# Reading a Nanobody Interface Around an Arginine on a VOC Domain Protein

## The site and the starting binder

We began with an arginine. It sat in a loop of the target, a bacterial VOC domain-containing protein, close to acidic residues on a neighboring helix and to a run of small and greasy loop residues. A binder here had to satisfy a positive charge, negative charges and oily surface all at once. VOC proteins share a common fold, and many of them are metal-dependent enzymes.

Target sequence: MKQSIIHIALVVRDYDEAIDFYVNKLHFELIEDTYQPDQDKRWVVVSPPGSNGVALLLARASNEEQQQVVGNQTAGRVFLFLSTDDFWRDYERMVKDGIHFVREPKEQDYGTVAVFEDLYGNLWDLLQLHPDHPMAGR

The binder was a nanobody, numbered here sequentially along its chain rather than by an antibody scheme.

Starting binder: QVQLVESGGGLVQAGGSLRLSCAASRSIEIFNIMGWYRQAPGKQRELVADITRSGYPYYADSVKGRFTIARDNAKNTAYLQMNSLKPEDTAVYYCNAREHFGGSSSLWGQGTQVTVSS

Here is the predicted structure of the unmutated complex.
Amino acid sequence: MKQSIIHIALVVRDYDEAIDFYVNKLHFELIEDTYQPDQDKRWVVVSPPGSNGVALLLARASNEEQQQVVGNQTAGRVFLFLSTDDFWRDYERMVKDGIHFVREPKEQDYGTVAVFEDLYGNLWDLLQLHPDHPMAGR
Amino acid sequence: QVQLVESGGGLVQAGGSLRLSCAASRSIEIFNIMGWYRQAPGKQRELVADITRSGYPYYADSVKGRFTIARDNAKNTAYLQMNSLKPEDTAVYYCNAREHFGGSSSLWGQGTQVTVSS
């Protein structure tokens, strides 16, 4: 049996502001942006650079309940973990581009980590694992 | 406890401009979203504009192109520049701040009156 996760949904207020943040500030790649007229929705997929793995599906909030959870995907816990091959290159670029880091870089036994937020306040780890870590190279 | 204080309201002729300020008593960096709501007599309070900590503004259709929102985290202040004012913009304007974009917990100012005469 072979299965994989291909998309993770992120609830957004607006497609275009979220695309601008993820593509132009985080340098993710825009994989797809297709208008679906029957539902007046867009199928928007963005992916980290150089990734063959999981991509984000940007899902516009369409009712009050969904609007209230924008920026709160995981109730104040870290939502996703962005692995990098060069922590300081990417951290310094992100600070220069105005990304808000809520926790400064720390050296941990598993690697170098900092916590940033997206445009809505969802939390992400920026993480470079030590080569000996079981998840290294993934 | 953080307090929000609005200023800059007043009486202005149609076509004129006003700039509202919302000063916080402490740092506003904890607020992901800050914005302005307004309430005219006999109407429900409505969102006018808001802005994320990352600088992404949103505007109600009725004010888009005429109003500009900004926030200055260093000065603990949010601003609403209102241009081309119309009589229908007459309302009490309230500053609002939230730590979470979609959370139910809100901090409100006391409001400032904006009156636009024809």
């Amino acid at each position: 049996m072979k299965q994989s996760i291909i998309h993770i949904a992120l609830v957004v207020r607006d497609y275009d502001e979220a695309i601008d943040f993820y593509v132009n500030k985080l340098h993710f790649e825009l994989i797809e942006d297709t208008y679906q007229p029957d539902q007046d929705k867009r199928w928007v997929v963005v992916s980290p650079p150089g990734s063959n793995g999981v991509a984000l599906l940007l899902a516009r909030a369409s009712n009050e309940e969904q609007q209230q959870v924008v920026g709160n995907q995981t109730a104040g816990r870290v939502f996703l973990f962005l692995s990098t091959d060069d922590f300081w290159r990417d951290y310094e670029r992100m600070v220069k581009d105005g990304i808000h880091f809520v926790r400064e870089p720390k050296e941990q036994d598993y690697g170098t980590v900092a916590v940033f937020e997206d445009l809505y306040g969802n939390l992400w780890d920026l993480l470079q694992l030590h080569p000996d870590h079981p998840m290294a190279g993934r | 406890q953080v307090q929000l204080v609005e200023s800059g309201g007043g009486l202005v002729q149609a076509g004129g401009s006003l700039r509202l300020s919302c000063a916080a008593s402490r740092s506003i960096e904890i607020f992901n979203i800050m914005g302005w709501y307004r309430q005219a007599p006999g109407k429900q309070r409505e969102l006018v504009a808001d802005i994320t900590r990352s600088g992404y503004p949103y505007y109600a259709d009725s004010v888009k192109g005429r109003f500009t929102i900004a926030r200055d985290n260093a000065k603990n202040t949010a601003y609403l520049q209102m241009n081309s004012l119309k009589p229908e913009d007459t309302a009490v304007y309230y500053c609002n701040a939230r730590e979470h974009f979609g959370g139910s917990s809100s901090l409100w100012g006391q409001g400032t009156q904006v009156t636009v005469s024809s």

The arginine was the target's R13. In the starting model, the binder's D50 formed a salt bridge with it, while F101 in CDR3 packed against R13, V70 and Y120. From CDR2, R53 paired with the target's E117, and Y56 reached E17, D20, F21 and L119.

Everything that follows is computed: the structures are models, each effect is read from a structure prediction model's interface score, and no experiment has tested any of it. Each variant was compared with the reference, the best design up to that point, and replaced it only if it was predicted to be better.

## CDR2, facing R13, L119 and the acidic residues

The first variant was P57→T. In the reference, the binder's P57 made only slight contact with the target's R13 and E17. The mutation was predicted to be deleterious. The model gave no trustworthy placement for T57, so its contacts could not be read. One possible reason is that threonine gave up proline's rigidity in the loop.

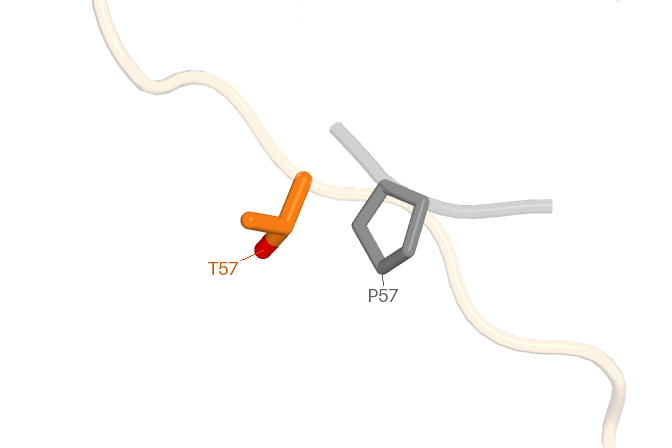
P57→T on the binder, with the old side chain in gray and the new one in orange; no target residue lies close enough to be drawn. These views use one predicted model apiece and draw its polar contacts as dashes; the text goes by what most predictions agree on, which may be fewer bonds.

Next came S54→W. S54 packed on the target's L119, and its backbone hydrogen-bonded to K25. The variant was less likely to bind, by the model. W54 could not be placed with confidence either, but tryptophan is far larger than serine and may simply have been too bulky there.

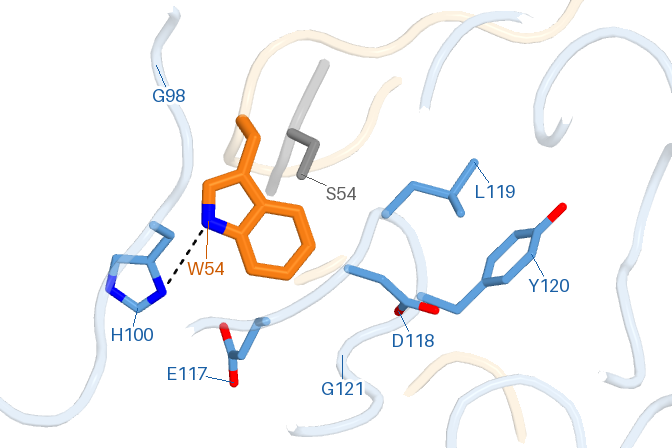
S54→W on the binder, shown with target residues G98, H100, E117, D118, L119, Y120 and G121.

The third variant, R53→L, changed a residue that formed a salt bridge with the target's E117 and both packed on and hydrogen-bonded to H100. It was predicted to weaken binding greatly. No reliable pose came back for L53. Still, leucine carries no charge and cannot form a salt bridge with E117, which probably accounts for much of the loss.

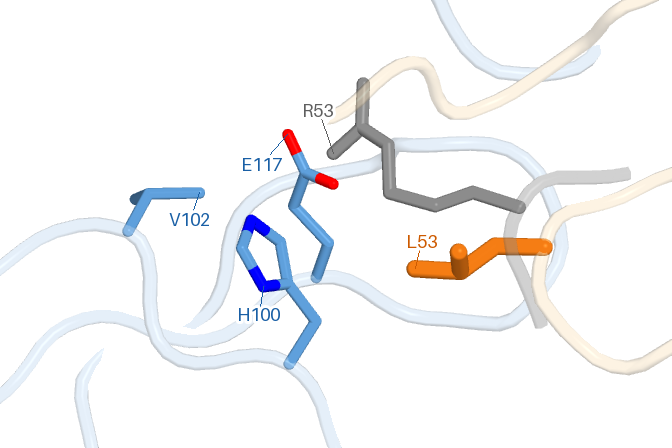
R53→L on the binder, shown with target residues H100, V102 and E117.

With T52→E, the starting residue was a threonine that only grazed the target's R13 and L119. A glutamate near an arginine might sound attractive, yet the model predicted a strongly deleterious effect. The new side chain's position was too uncertain to interpret. A plausible reason is that the added negative charge was unwelcome in a region that already held the target's E17.

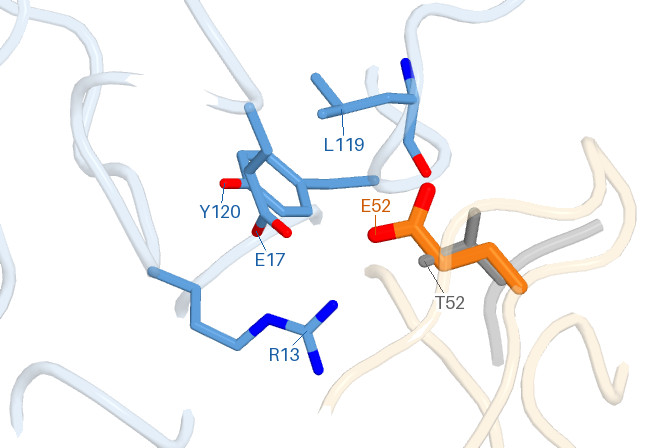
T52→E on the binder, with the variant laid onto the earlier design's pose, shown with target residues R13, E17, L119 and Y120.

Then Y56→W. Y56 was the busiest residue in the loop: its side chain hydrogen-bonded to the target's D20 and to the backbone of F21, it packed on E17, D20, F21 and L119, and its own backbone hydrogen-bonded to R13. By the model, the variant was far less likely to bind. W56 had no dependable placement. Tryptophan stays aromatic but is bulkier and lacks tyrosine's hydroxyl, so size, lost polarity or both may have mattered.

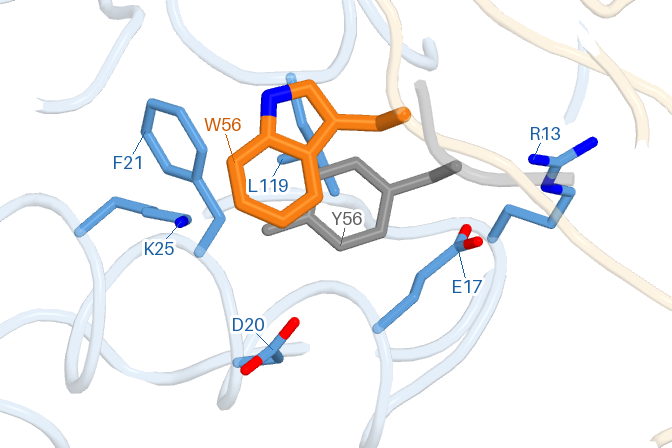
Y56→W on the binder, shown with target residues R13, E17, D20, F21, K25 and L119.

## CDR3, along Q68 to N72

The talk now moves to CDR3 and G103→K. G103 had only a light brush with the target's Q68. This mutation was predicted to be beneficial, and K103 was carried into the reference. The backbone of K103 now hydrogen-bonded to Q68, and the binder's H100 packed on N72. Two earlier hydrogen bonds disappeared, one from R53 to the target's H100 and one between the backbones of G102 and V70. Because the new bond came from the backbone, the contacts do not show what the lysine side chain itself contributed.

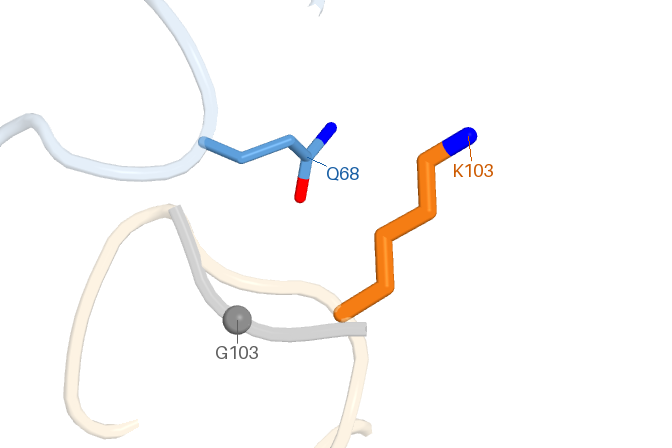
G103→K on the binder, shown with target residue Q68.

H100→Y altered a binder histidine that packed on the target's G71 and N72. The variant was predicted to weaken binding. Y100 kept both of those contacts and even added a hydrogen bond to N72, so the listed contacts do not explain the result. Tyrosine's greater size may have carried a cost that they do not show.

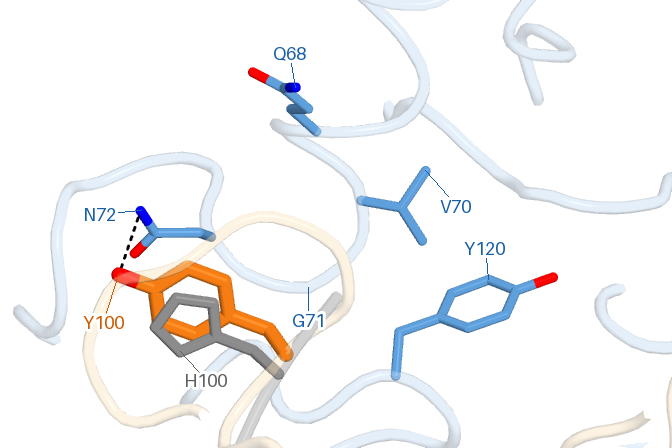
H100→Y on the binder, shown with target residues Q68, V70, G71, N72 and Y120.

## From Y120 across to Q68 and R13

In CDR1, I33→F replaced an isoleucine that had no lasting contact with the target. The variant was less likely to bind, by the model. F33 packed on the target's Y120, but the binder's F101 lost its own packing there. The larger aromatic ring probably took over a contact that was already being made, rather than adding a new one.

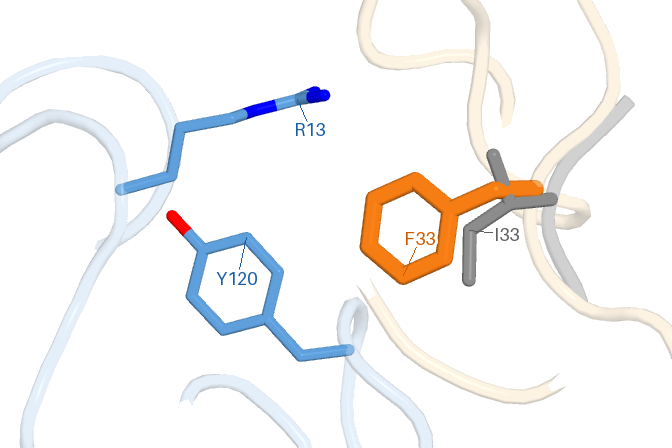
I33→F on the binder, shown with target residues R13 and Y120.

K103→E returned to the lysine now in the reference, whose backbone hydrogen-bonded to the target's Q68. The mutation was predicted to be deleterious. E103 held no lasting contact, and H100 no longer packed on N72, although the binder's Y58 now packed on R13. Reversing the charge appears to have been unfavorable at this position.

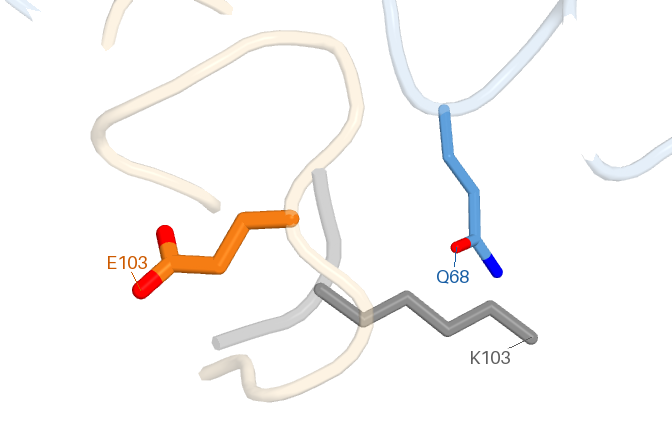
K103→E on the binder, shown with target residue Q68.

Y58→I came next. Y58 sat at the edge of CDR2, in faint contact with the target's R13. The model predicted much weaker binding for this variant. I58 actually packed on R13, while H100 lost its packing on N72. A greasy side chain pressed against a charged arginine is a poor chemical match, which may be why more contact did not help.

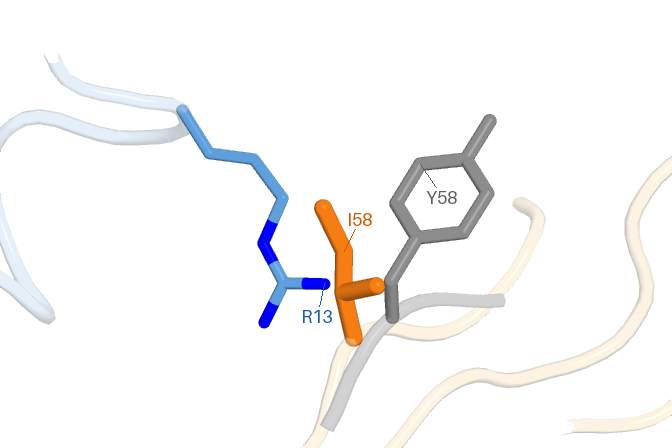
Y58→I on the binder, shown with target residue R13.

For N32→L, the starting residue was an asparagine that packed on the target's Y120 and hydrogen-bonded to its backbone through the side chain. The mutation was predicted to be deleterious. L32 still packed on Y120 but, having no polar group, could not keep the hydrogen bond. Elsewhere, R53 regained its hydrogen bond to H100 and Y58 packed on R13, while S54 lost L119 and the binder's H100 lost N72.

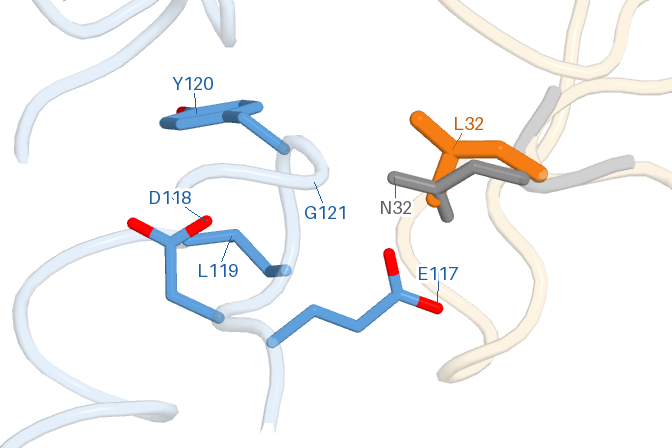
N32→L on the binder, shown with target residues E117, D118, L119, Y120 and G121.

F101→R removed the phenylalanine that packed on the target's R13, V70 and Y120. By the model, this variant was less likely to bind. R101 turned to other partners, packing on G71, N72 and G121 and hydrogen-bonding to the backbone of G121. S54's packing on L119 and H100's on N72 were also lost. The likely cost was an aromatic surface exchanged for a positive charge in a region that already contained R13.

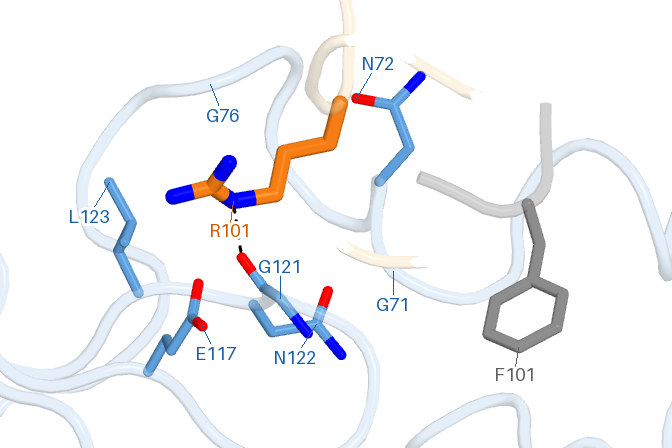
F101→R on the binder, with the old binder laid onto the new pose, shown with target residues G71, N72, G76, E117, G121, N122 and L123.

At G102→T, the reference glycine made only marginal contact with the target's Q68. The variant was predicted to weaken binding. T102 packed on Q68 and hydrogen-bonded to its backbone, but S54 again lost L119 and H100 lost N72. Adding a side chain where glycine had none may have disturbed the fit around it.

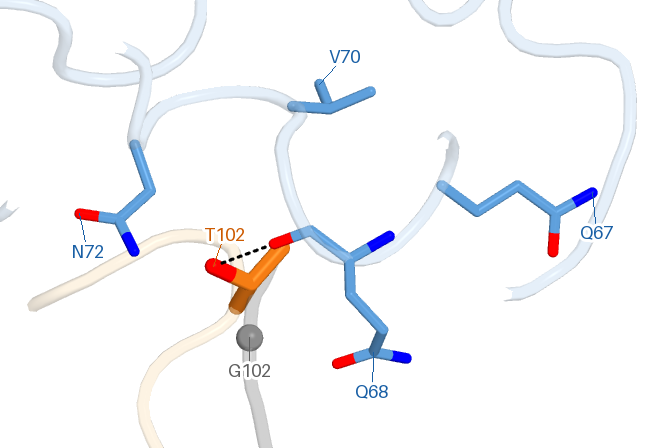
G102→T on the binder, shown with target residues Q67, Q68, V70 and N72.

## The edges: R13, Q68 and L119

Y58→A revisited the tyrosine lying lightly against the target's R13. The mutation was predicted to strengthen binding, and A58 joined K103 in the reference. A58 touched R13 no more than the tyrosine had, while the binder's E29 now packed on the target's H100. Alanine's small size may have relieved crowding without pressing a large greasy group against R13.

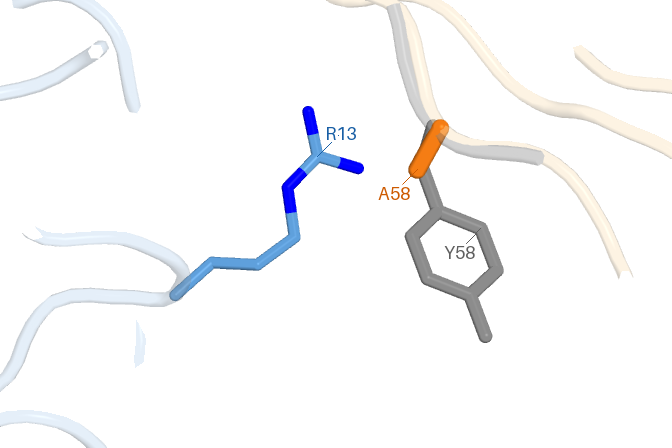
Y58→A on the binder, shown with target residue R13.

G102→M tested the glycine beside Q68 once more, where contact was still minimal. The variant was predicted to be strongly deleterious. M102 packed on Q68, but E29 lost H100, N32 lost a hydrogen bond to E117, and S54 lost L119. As with threonine, the added bulk probably cost more than the local contact returned.

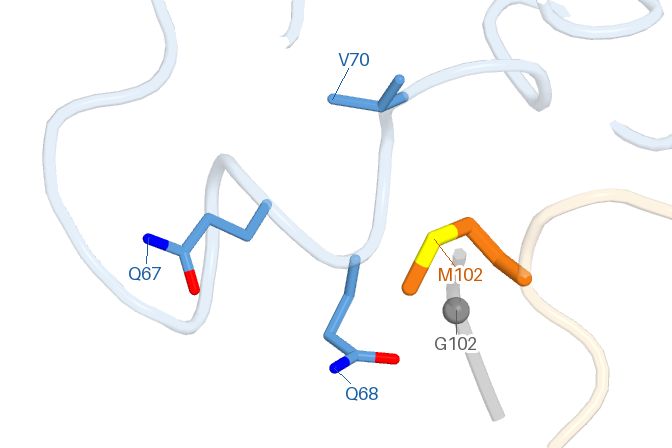
G102→M on the binder, shown with target residues Q67, Q68 and V70.

S54→D changed the serine packed on the target's L119. By the model, the variant was far less likely to bind. D54 could not be located reliably. A negative charge is a poor match for greasy L119, and having K25 nearby evidently did not make up for it in the prediction.

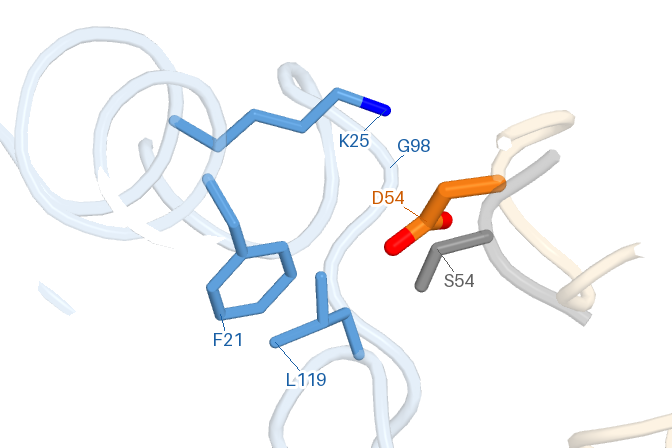
S54→D on the binder, shown with target residues F21, K25, G98 and L119.

## The final design and what this target wants

The overall best design carried two mutations, G103→K and Y58→A, and was predicted to bind far better than the starting binder. The model was only moderately confident in its interface.

Final binder: QVQLVESGGGLVQAGGSLRLSCAASRSIEIFNIMGWYRQAPGKQRELVADITRSGYPAYADSVKGRFTIARDNAKNTAYLQMNSLKPEDTAVYYCNAREHFGKSSSLWGQGTQVTVSS

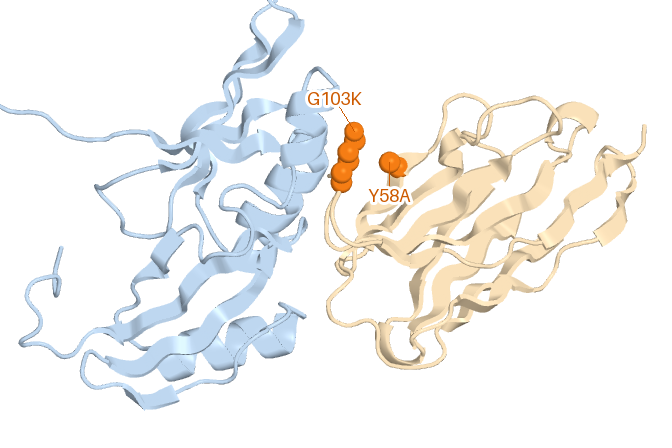
The whole final complex, with the target in pale blue, the binder in pale orange and the side chains that differ from the start as orange spheres.

The predictions favored matching charges at the core. D50 faced R13 and R53 faced E117; losing R53's charge was costly, while D50 was never varied. Y56 was best left as tyrosine, which combined an aromatic ring with a hydroxyl among E17, D20, F21 and L119. F101 did better as an aromatic than as arginine beside R13, V70 and Y120, and N32 did better polar than greasy.

Other positions called for restraint. The model preferred a small, uncharged residue at 54, against L119, and glycine at 102, near Q68. At 58, beside R13, alanine outranked tyrosine, and isoleucine fared much worse. At 103, lysine outranked both glycine and glutamate, though its contacts do not fully say why. The original residues at 33, 52, 57 and 100 also held up against the single replacement tried at each.

What to avoid, then, was bulk in tight places, extra negative charge at 52, 54 or 103, and new contacts that cost old ones. Several variants touched more of the target locally and were still predicted to bind less well.